# Antibody Fv variants against a DUF4258 domain-containing protein

Target, a DUF4258 domain-containing protein from the Patescibacteria group: MIHFTKYAEEKFDLLNKYKVYFTREQVEDAVKLPEKTGKKNGYLTARKDGIKVIYKREGNVIKIITFFPIK

Starting Fv, with heavy (HC) and light (LC) chains each numbered sequentially: VH: QVQLQQSGPRLVRPSQTLSLTCAISGDSDPGNIYNLSWIRQSPSRGLEWLGRTILKFPGLDDYAVSVKSRITVNPDTSRNQFTLQLNSVTPEDTALYYCARTELDESDDGEETTYWGQGTLVTVSS VL: QSALTQPASVSGSPGQSITISCTGTSSDIGDGDTVSWYQQHPDKAPKVLLYEVKKRPSGVSSRFSGSKSGNTASLTISGLQAEDQADYHCSSYDDSDAEVFGGGTKLTVL

This is the structural model for those sequences.
């Protein structure tokens, strides 16, 4: 189960202002089928198709903390 | 520059609750996501991570298994402070306690920064 | 018992390069780029030297470099100076997201 935090939900609108158009499905796909993964400082990270996602796992729930474009 | 100032007692009796406060100042970007961790240091165990909390995401706290049953880390956003409570202490909880703050970097080329408090030596003895 | 293994001490002469190792498991050091290094002078709080294996915060000398191979991370200090004499700690994160530390290495500059 993937849930977006309020902060992460607001990131879609923020990024749109800068002409960065990510969909919820793209962010979820980066977490489900990542090209590269990592962990640090209590966070998990996933990268795919120019998106980096930072999330936490709480039991069976994945909580998306934030996401942003990468090169 | 972010600074962490610690306060709390130097001596705690066994079975009591150890309570330490970490106050944050100099934060020029209060909108940043960060976590605050408590870490202690003793000659016998070295550095030992105790737990973390994330200011913007209450309920995502993590605690070390060794103290999970006895520990609480509480944010106080109105005072820009974090408090560690460790219940039922024993002499083995004697250590130099640090708070540390790690910024969450939300950019491809950003810098992750960690700040440490000055430390508080806590002795647990009769 | 530290979760990560560091040598207890290392020594070197001014101008030399030294390397401090930090060995863990596939579930911590071996799982992504999670290694940090800290310098601690006597009676001072630890200070971050490196994070994410090899990234240096602003203000940290380029004489400090980091690498990792498999389950072992390394801190290299080139051009050793007297002020480098300190304790050095490595850290990573285990599969429960707990931060885990090495036992620390005392560096002596002779």
């Amino acid at each position: 189960m993937i849930h977006f935090t309020k902060y992460a939900e607001e990131k879609f609108d923020l990024l749109n202002k800068y002409k960065v158009y990510f969909t919820r499905e793209q962010v979820e796909d980066a977490v489900k089928l990542p090209e590269k993964t990592g962990k640090k400082n209590g966070y998990l990270t996933a990268r795919k198709d120019g998106i980096k996602v930072i999330y936490k796992r709480e039991g069976n729930v994945i909580k998306i903390i934030t996401f942003f474009p990468i090169k | 520059q972010v600074q962490l100032q610690q306060s709390g007692p130097r001596l705690v009796r066994p079975s009591q609750t150890l309570s330490l406060t970490c106050a944050i100042s100099g934060d020029s970007d209060p909108g940043n996501i960060y976590n605050l961790s408590w870490i202690r240091q003793s000659p016998s165990r070295g550095l030992e991570w105790l737990g973390r909390t994330i200011l913007k995401f209450p309920g995502l706290d993590d605690y070390a298994v060794s103290v999970k049953s006895r520990i609480t880390v509480n944010p106080d956003t109105s005072r820009n402070q974090f408090t560690l409570q460790l219940n039922s202490v024993t002499p083995e909880d004697t250590a130099l306690y640090y708070c540390a703050r790690t910024e969450l970097d939300e950019s491809d080329d950003g810098e992750e920064t960690t700040y440490w408090g000055q430390g508080t030596l806590v002795t647990v003895s009769s | 018992q530290s979760a990560l293994t560091q040598p207890a001490s290392v020594s070197g002469s001014p101008g030399q390069s030294i390397t401090i190792s930090c060995t863990g498991t596939s579930s911590d050091i071996g799982d992504g780029d999670t290694v940090s290094w800290y310098q601690q002078h006597p009676d001072k709080a630890p200070k971050v030297l490196l994070y994410e294996v090899k990234k240096r915060p602003s203000g940290v000398s380029s004489r400090f470099s980091g690498s990792k191979s498999g389950n072992t991370a390394s801190l290299t200090i080139s051009g050793l100076q007297a002020e480098d004499q300190a304790d050095y700690h490595c850290s990573s994160y285990d599969d429960s997201d707990a931060e885990v530390f090495g036992g620390g290495t005392k560096l002596t500059v002779l």

All structures and binding effects here were computed, and none was tested experimentally.

## CDR-H1, CDR-L2 and the CDR-H3 acids

Round 1 tried HC I33T + LC E52H. HC Ile33 rested against Tyr7 (residues without a chain label are the target's), and LC Glu52 formed a salt bridge with Lys40. The starting design, serving as the reference, was predicted to remain by far the better binder. The variant could not be placed reliably, so neither edit could be blamed individually.

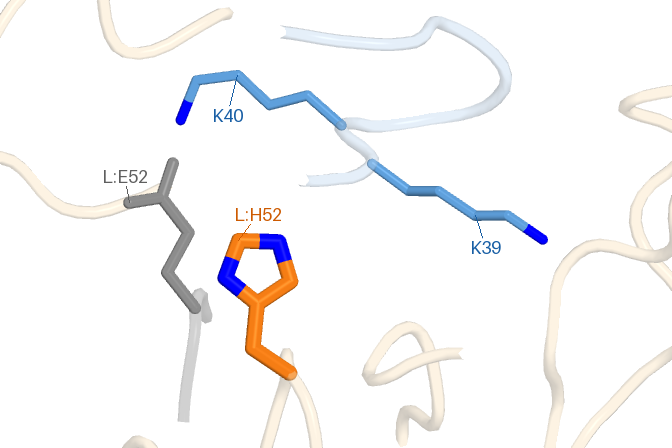
LC E52H near target Lys39 and Lys40, with the old side chain gray, the new one orange and target residues blue. Dashes in these pictures mark polar contacts in a single prediction; a bond that most other predictions lack is treated as absent in the text.

Round 2 tried HC D105Y + D108F. HC Asp105 grazed Ile54 and Phe68, while HC Asp108 lay against Ile70 and hydrogen-bonded to the Lys71 backbone. The computed effect on binding was strongly unfavorable. No dependable pose emerged, though trading acids for aromatics may have suited this lysine-rich surface poorly.

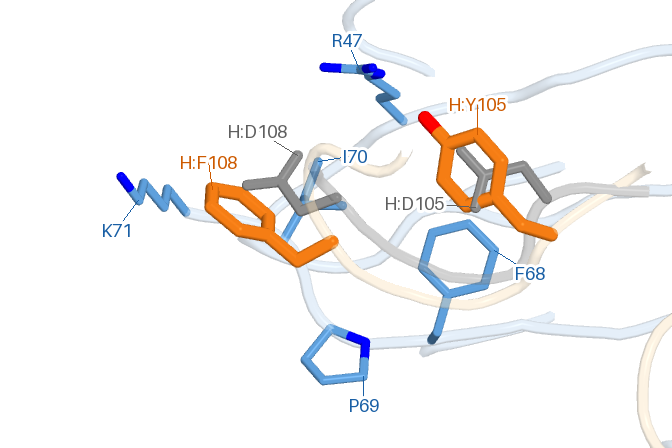
HC D105Y + D108F with target Arg47, Phe68, Ile70 and Lys71.

Round 3 made HC E106D. The glutamate hydrogen-bonded to Tyr7 and Thr66, packed against both and Phe68, and paired with Lys11. Predicted affinity came out behind the reference. The pose was uncertain, but with charge conserved, shorter reach was the likely cause.

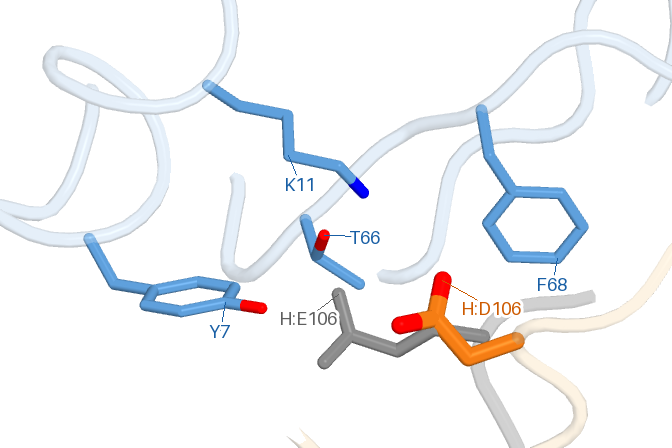
HC E106D among target Tyr7, Lys11, Thr66 and Phe68.

## Around the target's Asn41 loop

Round 4 combined HC S37R + LC D97Y. HC Ser37 had no consistent target contact, and LC Asp97 touched Gly42. Grafting in the pair greatly improved the modelled grip, and this variant became the reference. HC Arg37 reached Asn41, while LC Tyr97 spread across Gly42, Tyr43, Leu44, Lys56 and Arg57, hydrogen-bonding to the Arg57 backbone. The ring plausibly covered surface that aspartate could not, although the edits were not tested separately.

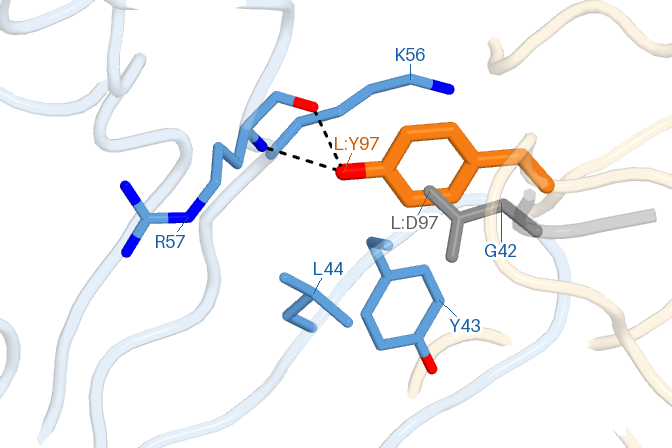
LC D97Y with target Gly42, Tyr43, Leu44, Lys56 and Arg57.

Round 5 tried HC I33Y + N35S, where isoleucine leaned on Tyr7 and asparagine hydrogen-bonded to the Asn41 backbone. The complex was predicted to be less tight than the reference. HC Ser35 still bonded to Asn41, but HC Tyr33 only brushed Phe68, so lost packing against Tyr7 may have contributed.

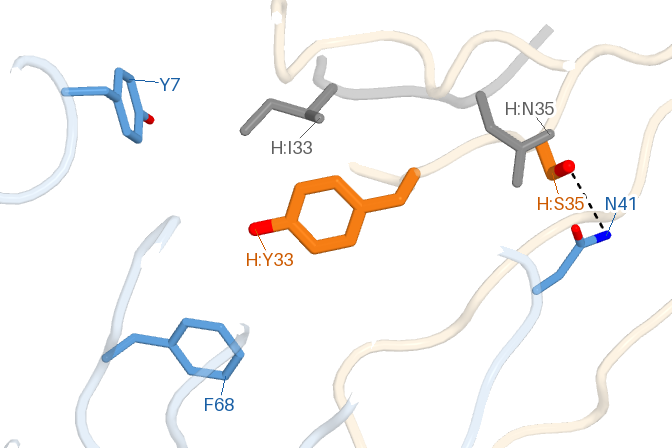
HC I33Y + N35S near target Tyr7, Asn41 and Phe68.

Round 6 made HC R37S + LC Y93D. HC Arg37 touched Asn41; LC Tyr93 lay over Lys40 and Asn41, its backbone bonded to Lys39. The variant roughly matched the reference as a predicted binder and was not kept. HC Ser37 lost contact, while LC Asp93 held onto Lys39 and hydrogen-bonded to the Asn41 backbone. This hinted that LC Tyr97 mattered more than HC Arg37 in round 4, unless the new aspartate compensated.

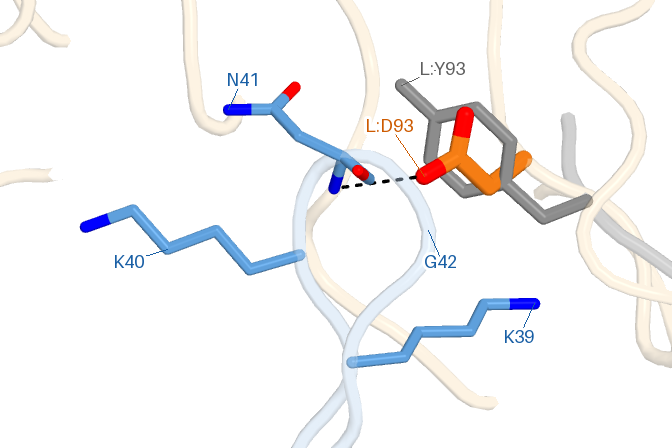
LC Y93D beside target Lys39, Lys40, Asn41 and Gly42.

## CDR-H3 and the target's Lys39

Round 7 applied HC E106D to the current reference, whose glutamate still engaged Tyr7, Lys11, Thr66 and Phe68. The predicted effect was strongly unfavorable. Aspartate kept the hydrogen bonds and salt bridge but lost packing against Tyr7 and Phe68, and HC Asn35, Arg37 and Arg52 lost interactions with Asn41. Perhaps the shorter acid reached its partners only by pulling the rest of the interface out of register.

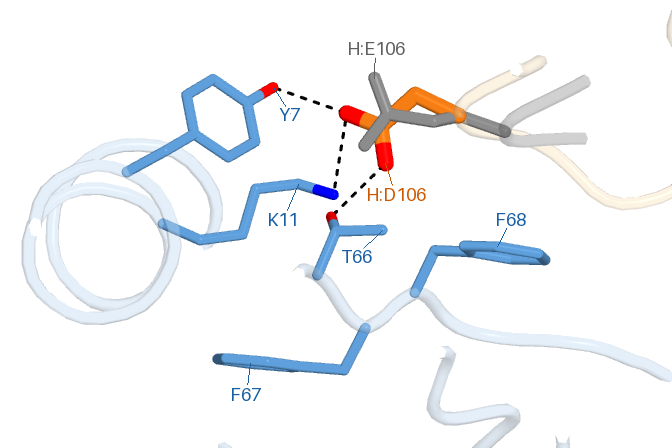
HC E106D with target Tyr7, Lys11, Thr66, Phe67 and Phe68.

Round 8 tried HC L104H + D109E. HC Leu104 sat against Tyr43, and HC Asp109 skimmed Arg47. Computed affinity fell far behind the reference. The Fv adopted another pose, with only glancing contacts from HC His104 to Lys40 and HC Glu109 to Lys39. Losing a hydrophobic anchor was one possible cause.

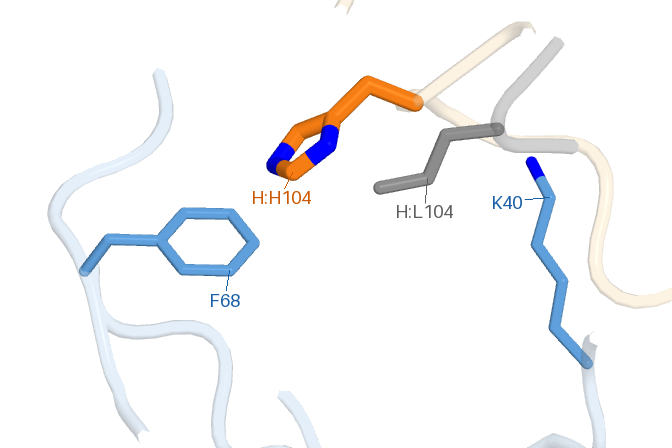
HC L104H near target Lys40 and Phe68, with the old binder laid onto the new pose.

Round 9 made LC S27K + D95E. Both original residues held Lys39, the serine through its backbone and the aspartate through a salt bridge. Introducing the pair greatly loosened the predicted grip. LC Lys27 scarcely reached Lys39, and LC Glu95 had no stable partner. The target lysine had lost a counter-charge and gained a positive neighbor, either of which could have hurt.

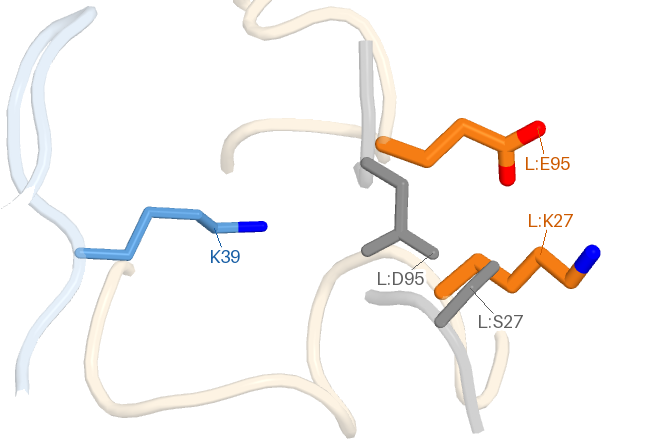
LC S27K + D95E around target Lys39.

## The heavy-chain loops at the target's helix and strands

Round 10 made HC F57E, replacing a ring that packed against Thr5, Tyr7 and Ile65. The modelled complex bound more tightly than the reference and replaced it. HC Glu57 touched only Thr5, while elsewhere HC Ile33, Ile54 and Leu104 gained packing and HC Arg37 and Arg52 lost contacts with Asn41. An acid probably suited the start of the Lys6 helix, where exposed backbone amides and the lysine would favor negative charge.

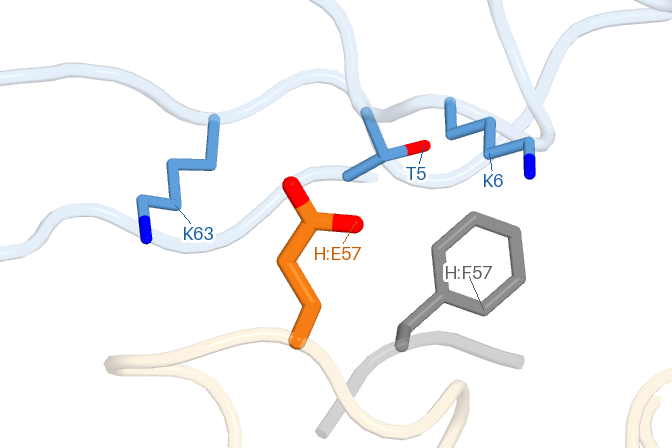
HC F57E near target Thr5, Lys6 and Lys63, with the old binder laid onto the new pose.

Round 11 tried HC I33L + L104W. HC Ile33 now contacted Tyr7 and Thr66, and HC Leu104 contacted Asn41 and Ile54. The variant was predicted to about equal the reference, which stayed. HC Leu33 kept the same partners, and HC Trp104 added Lys40 to the existing ones. Both sites apparently tolerated another hydrophobic residue that preserved their packing.

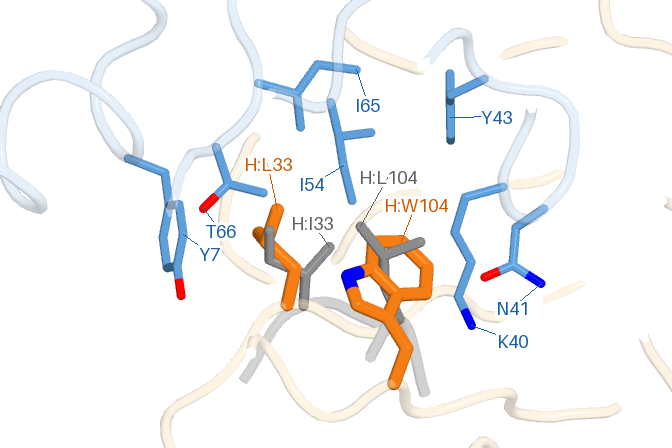
HC I33L + L104W with target Tyr7, Lys40, Asn41, Ile54 and Thr66.

Round 12 made HC E57L + L104D, changing the glutamate on Thr5 and the leucine on Asn41 and Ile54. The computed effect was heavily unfavorable. In a different pose, HC Leu57 met Ile54, and HC Asp104 paired with Lys40 and hydrogen-bonded to Tyr43. These new contacts seemingly could not make up for the original arrangement.

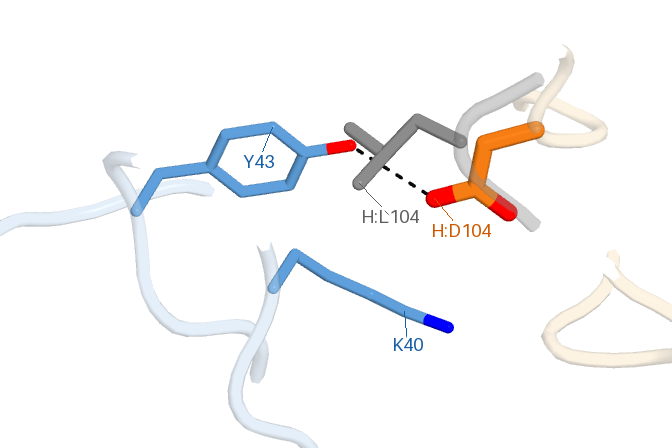
HC L104D with target Lys40 and Tyr43, the old binder laid onto the new pose.

## The light chain over Asn41 and Gly42

Round 13 combined LC D31G + Y93W. LC Asp31 formed a salt bridge with Lys39, and LC Tyr93 covered Asn41 and Gly42. Predicted affinity came out ahead, making this variant the reference. LC Gly31 hardly touched Lys39, while LC Trp93 covered the same loop residues. HC Asn35 and Arg52 gained contacts with Tyr43, though HC Glu112 lost its salt bridge to Lys40. The larger ring or the more flexible glycine may have let the target loop settle against the heavy chain.

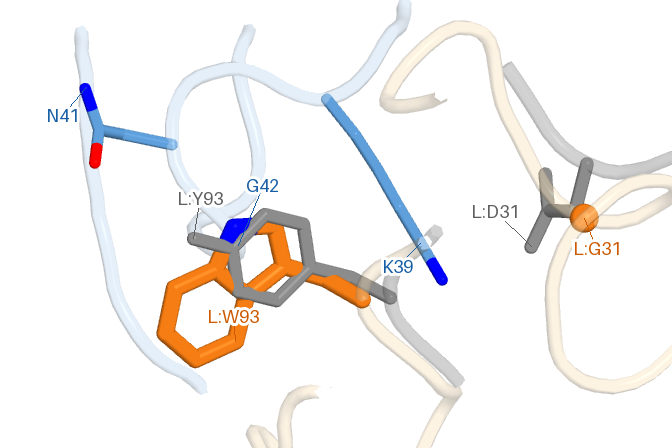
LC D31G + Y93W with target Lys39, Asn41 and Gly42.

Round 14 made LC W93L, replacing the indole over Asn41 and Gly42. This edit loosened the modelled grip substantially. Leucine reached only Asn41, and LC Tyr97 lost its Lys56 packing and its bond to the Arg57 backbone. A broad ring probably helped seat the whole loop. Aspartate had been tolerated here in round 6, but in another background and with a capacity for hydrogen bonding that leucine's side chain lacks.

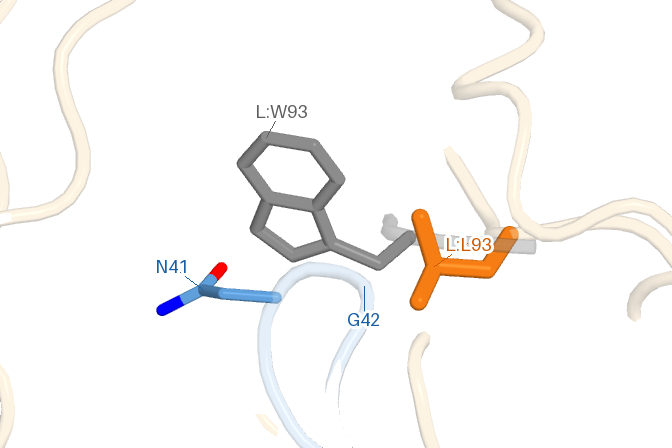
LC W93L beside target Asn41 and Gly42.

## CDR-H2 at the start of the target helix

Round 15 tried HC E57Y + LC W93H. In this reference, HC Glu57 lay against Thr5 and Lys6 and hydrogen-bonded to the backbone of Lys6 and Tyr7, while LC Trp93 covered Asn41 and Gly42. The complex was predicted to be far less tight. With no trustworthy pose, contacts could not explain the drop.

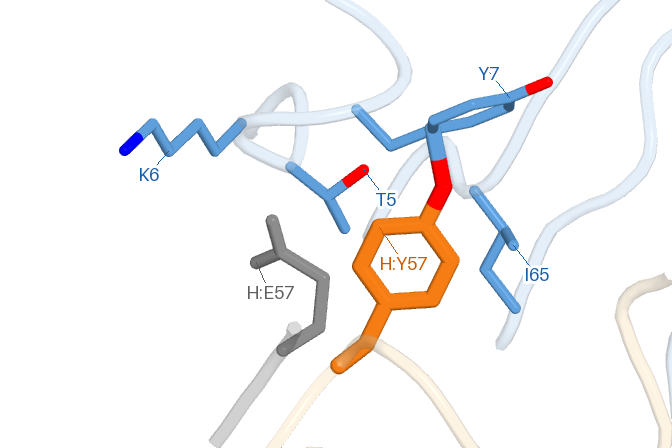
HC E57Y near target Thr5, Lys6, Tyr7 and Ile65.

Round 16 made HC E57K, reversing the charge of the residue bonded to the Lys6 and Tyr7 backbone. The reference remained the better predicted binder. HC Lys57 packed against Thr5 and Tyr7 without those hydrogen bonds, supporting the idea that glutamate capped the helix.

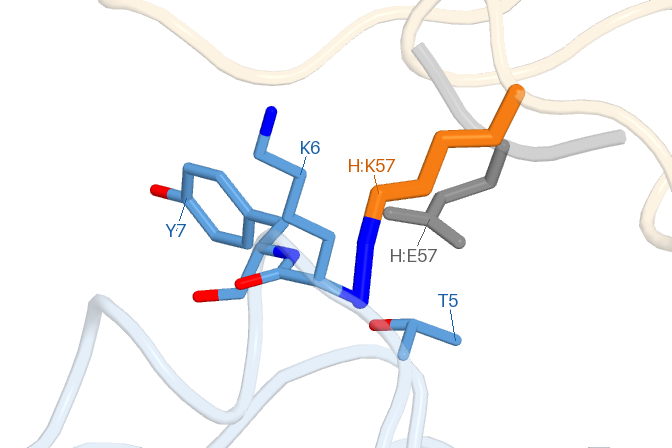
HC E57K with target Thr5, Lys6 and Tyr7.

## The whole interface

The best design came from round 13. It carried HC S37R + F57E and LC D31G + Y93W + D97Y, had a confidently modelled interface, and was predicted to bind far better than the start.

Its sequence: VH: QVQLQQSGPRLVRPSQTLSLTCAISGDSDPGNIYNLRWIRQSPSRGLEWLGRTILKEPGLDDYAVSVKSRITVNPDTSRNQFTLQLNSVTPEDTALYYCARTELDESDDGEETTYWGQGTLVTVSS VL: QSALTQPASVSGSPGQSITISCTGTSSDIGGGDTVSWYQQHPDKAPKVLLYEVKKRPSGVSSRFSGSKSGNTASLTISGLQAEDQADYHCSSWDDSYAEVFGGGTKLTVL

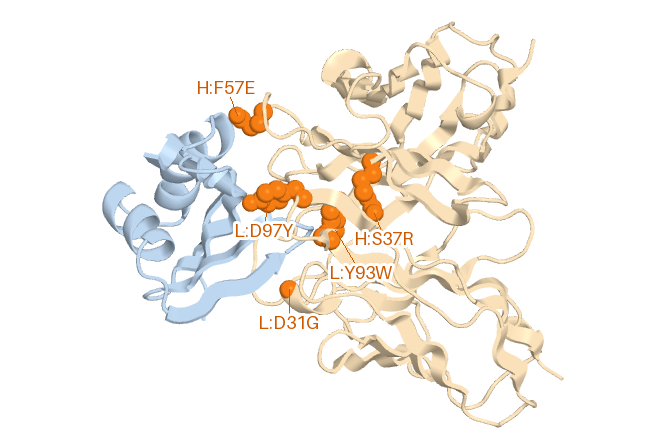
The final complex, with the target pale blue, the binder pale orange and side chains that differ from the start as orange spheres.

The predictions favored well-placed acids at the target's helix: HC Glu57 at its exposed backbone, and HC Glu106 reaching Tyr7, Lys11, Thr66 and Phe68. They favored aromatics in CDR-L3, with LC Trp93 over Asn41 and Gly42 and, less directly established, LC Tyr97 against Lys56 and Arg57. Paired edits also suggested keeping isoleucine or leucine at HC 33, leucine or tryptophan at HC 104, and the acids LC Glu52, LC Asp95 and HC Asp108 facing Lys40, Lys39 and Arg47, respectively.

The clearest things to avoid, by prediction, were aspartate at HC 106, lysine at HC 57 and leucine at LC 93. Polar replacements at HC 104 also deserved caution, since both paired variants carrying one changed pose and were predicted to bind far more weakly.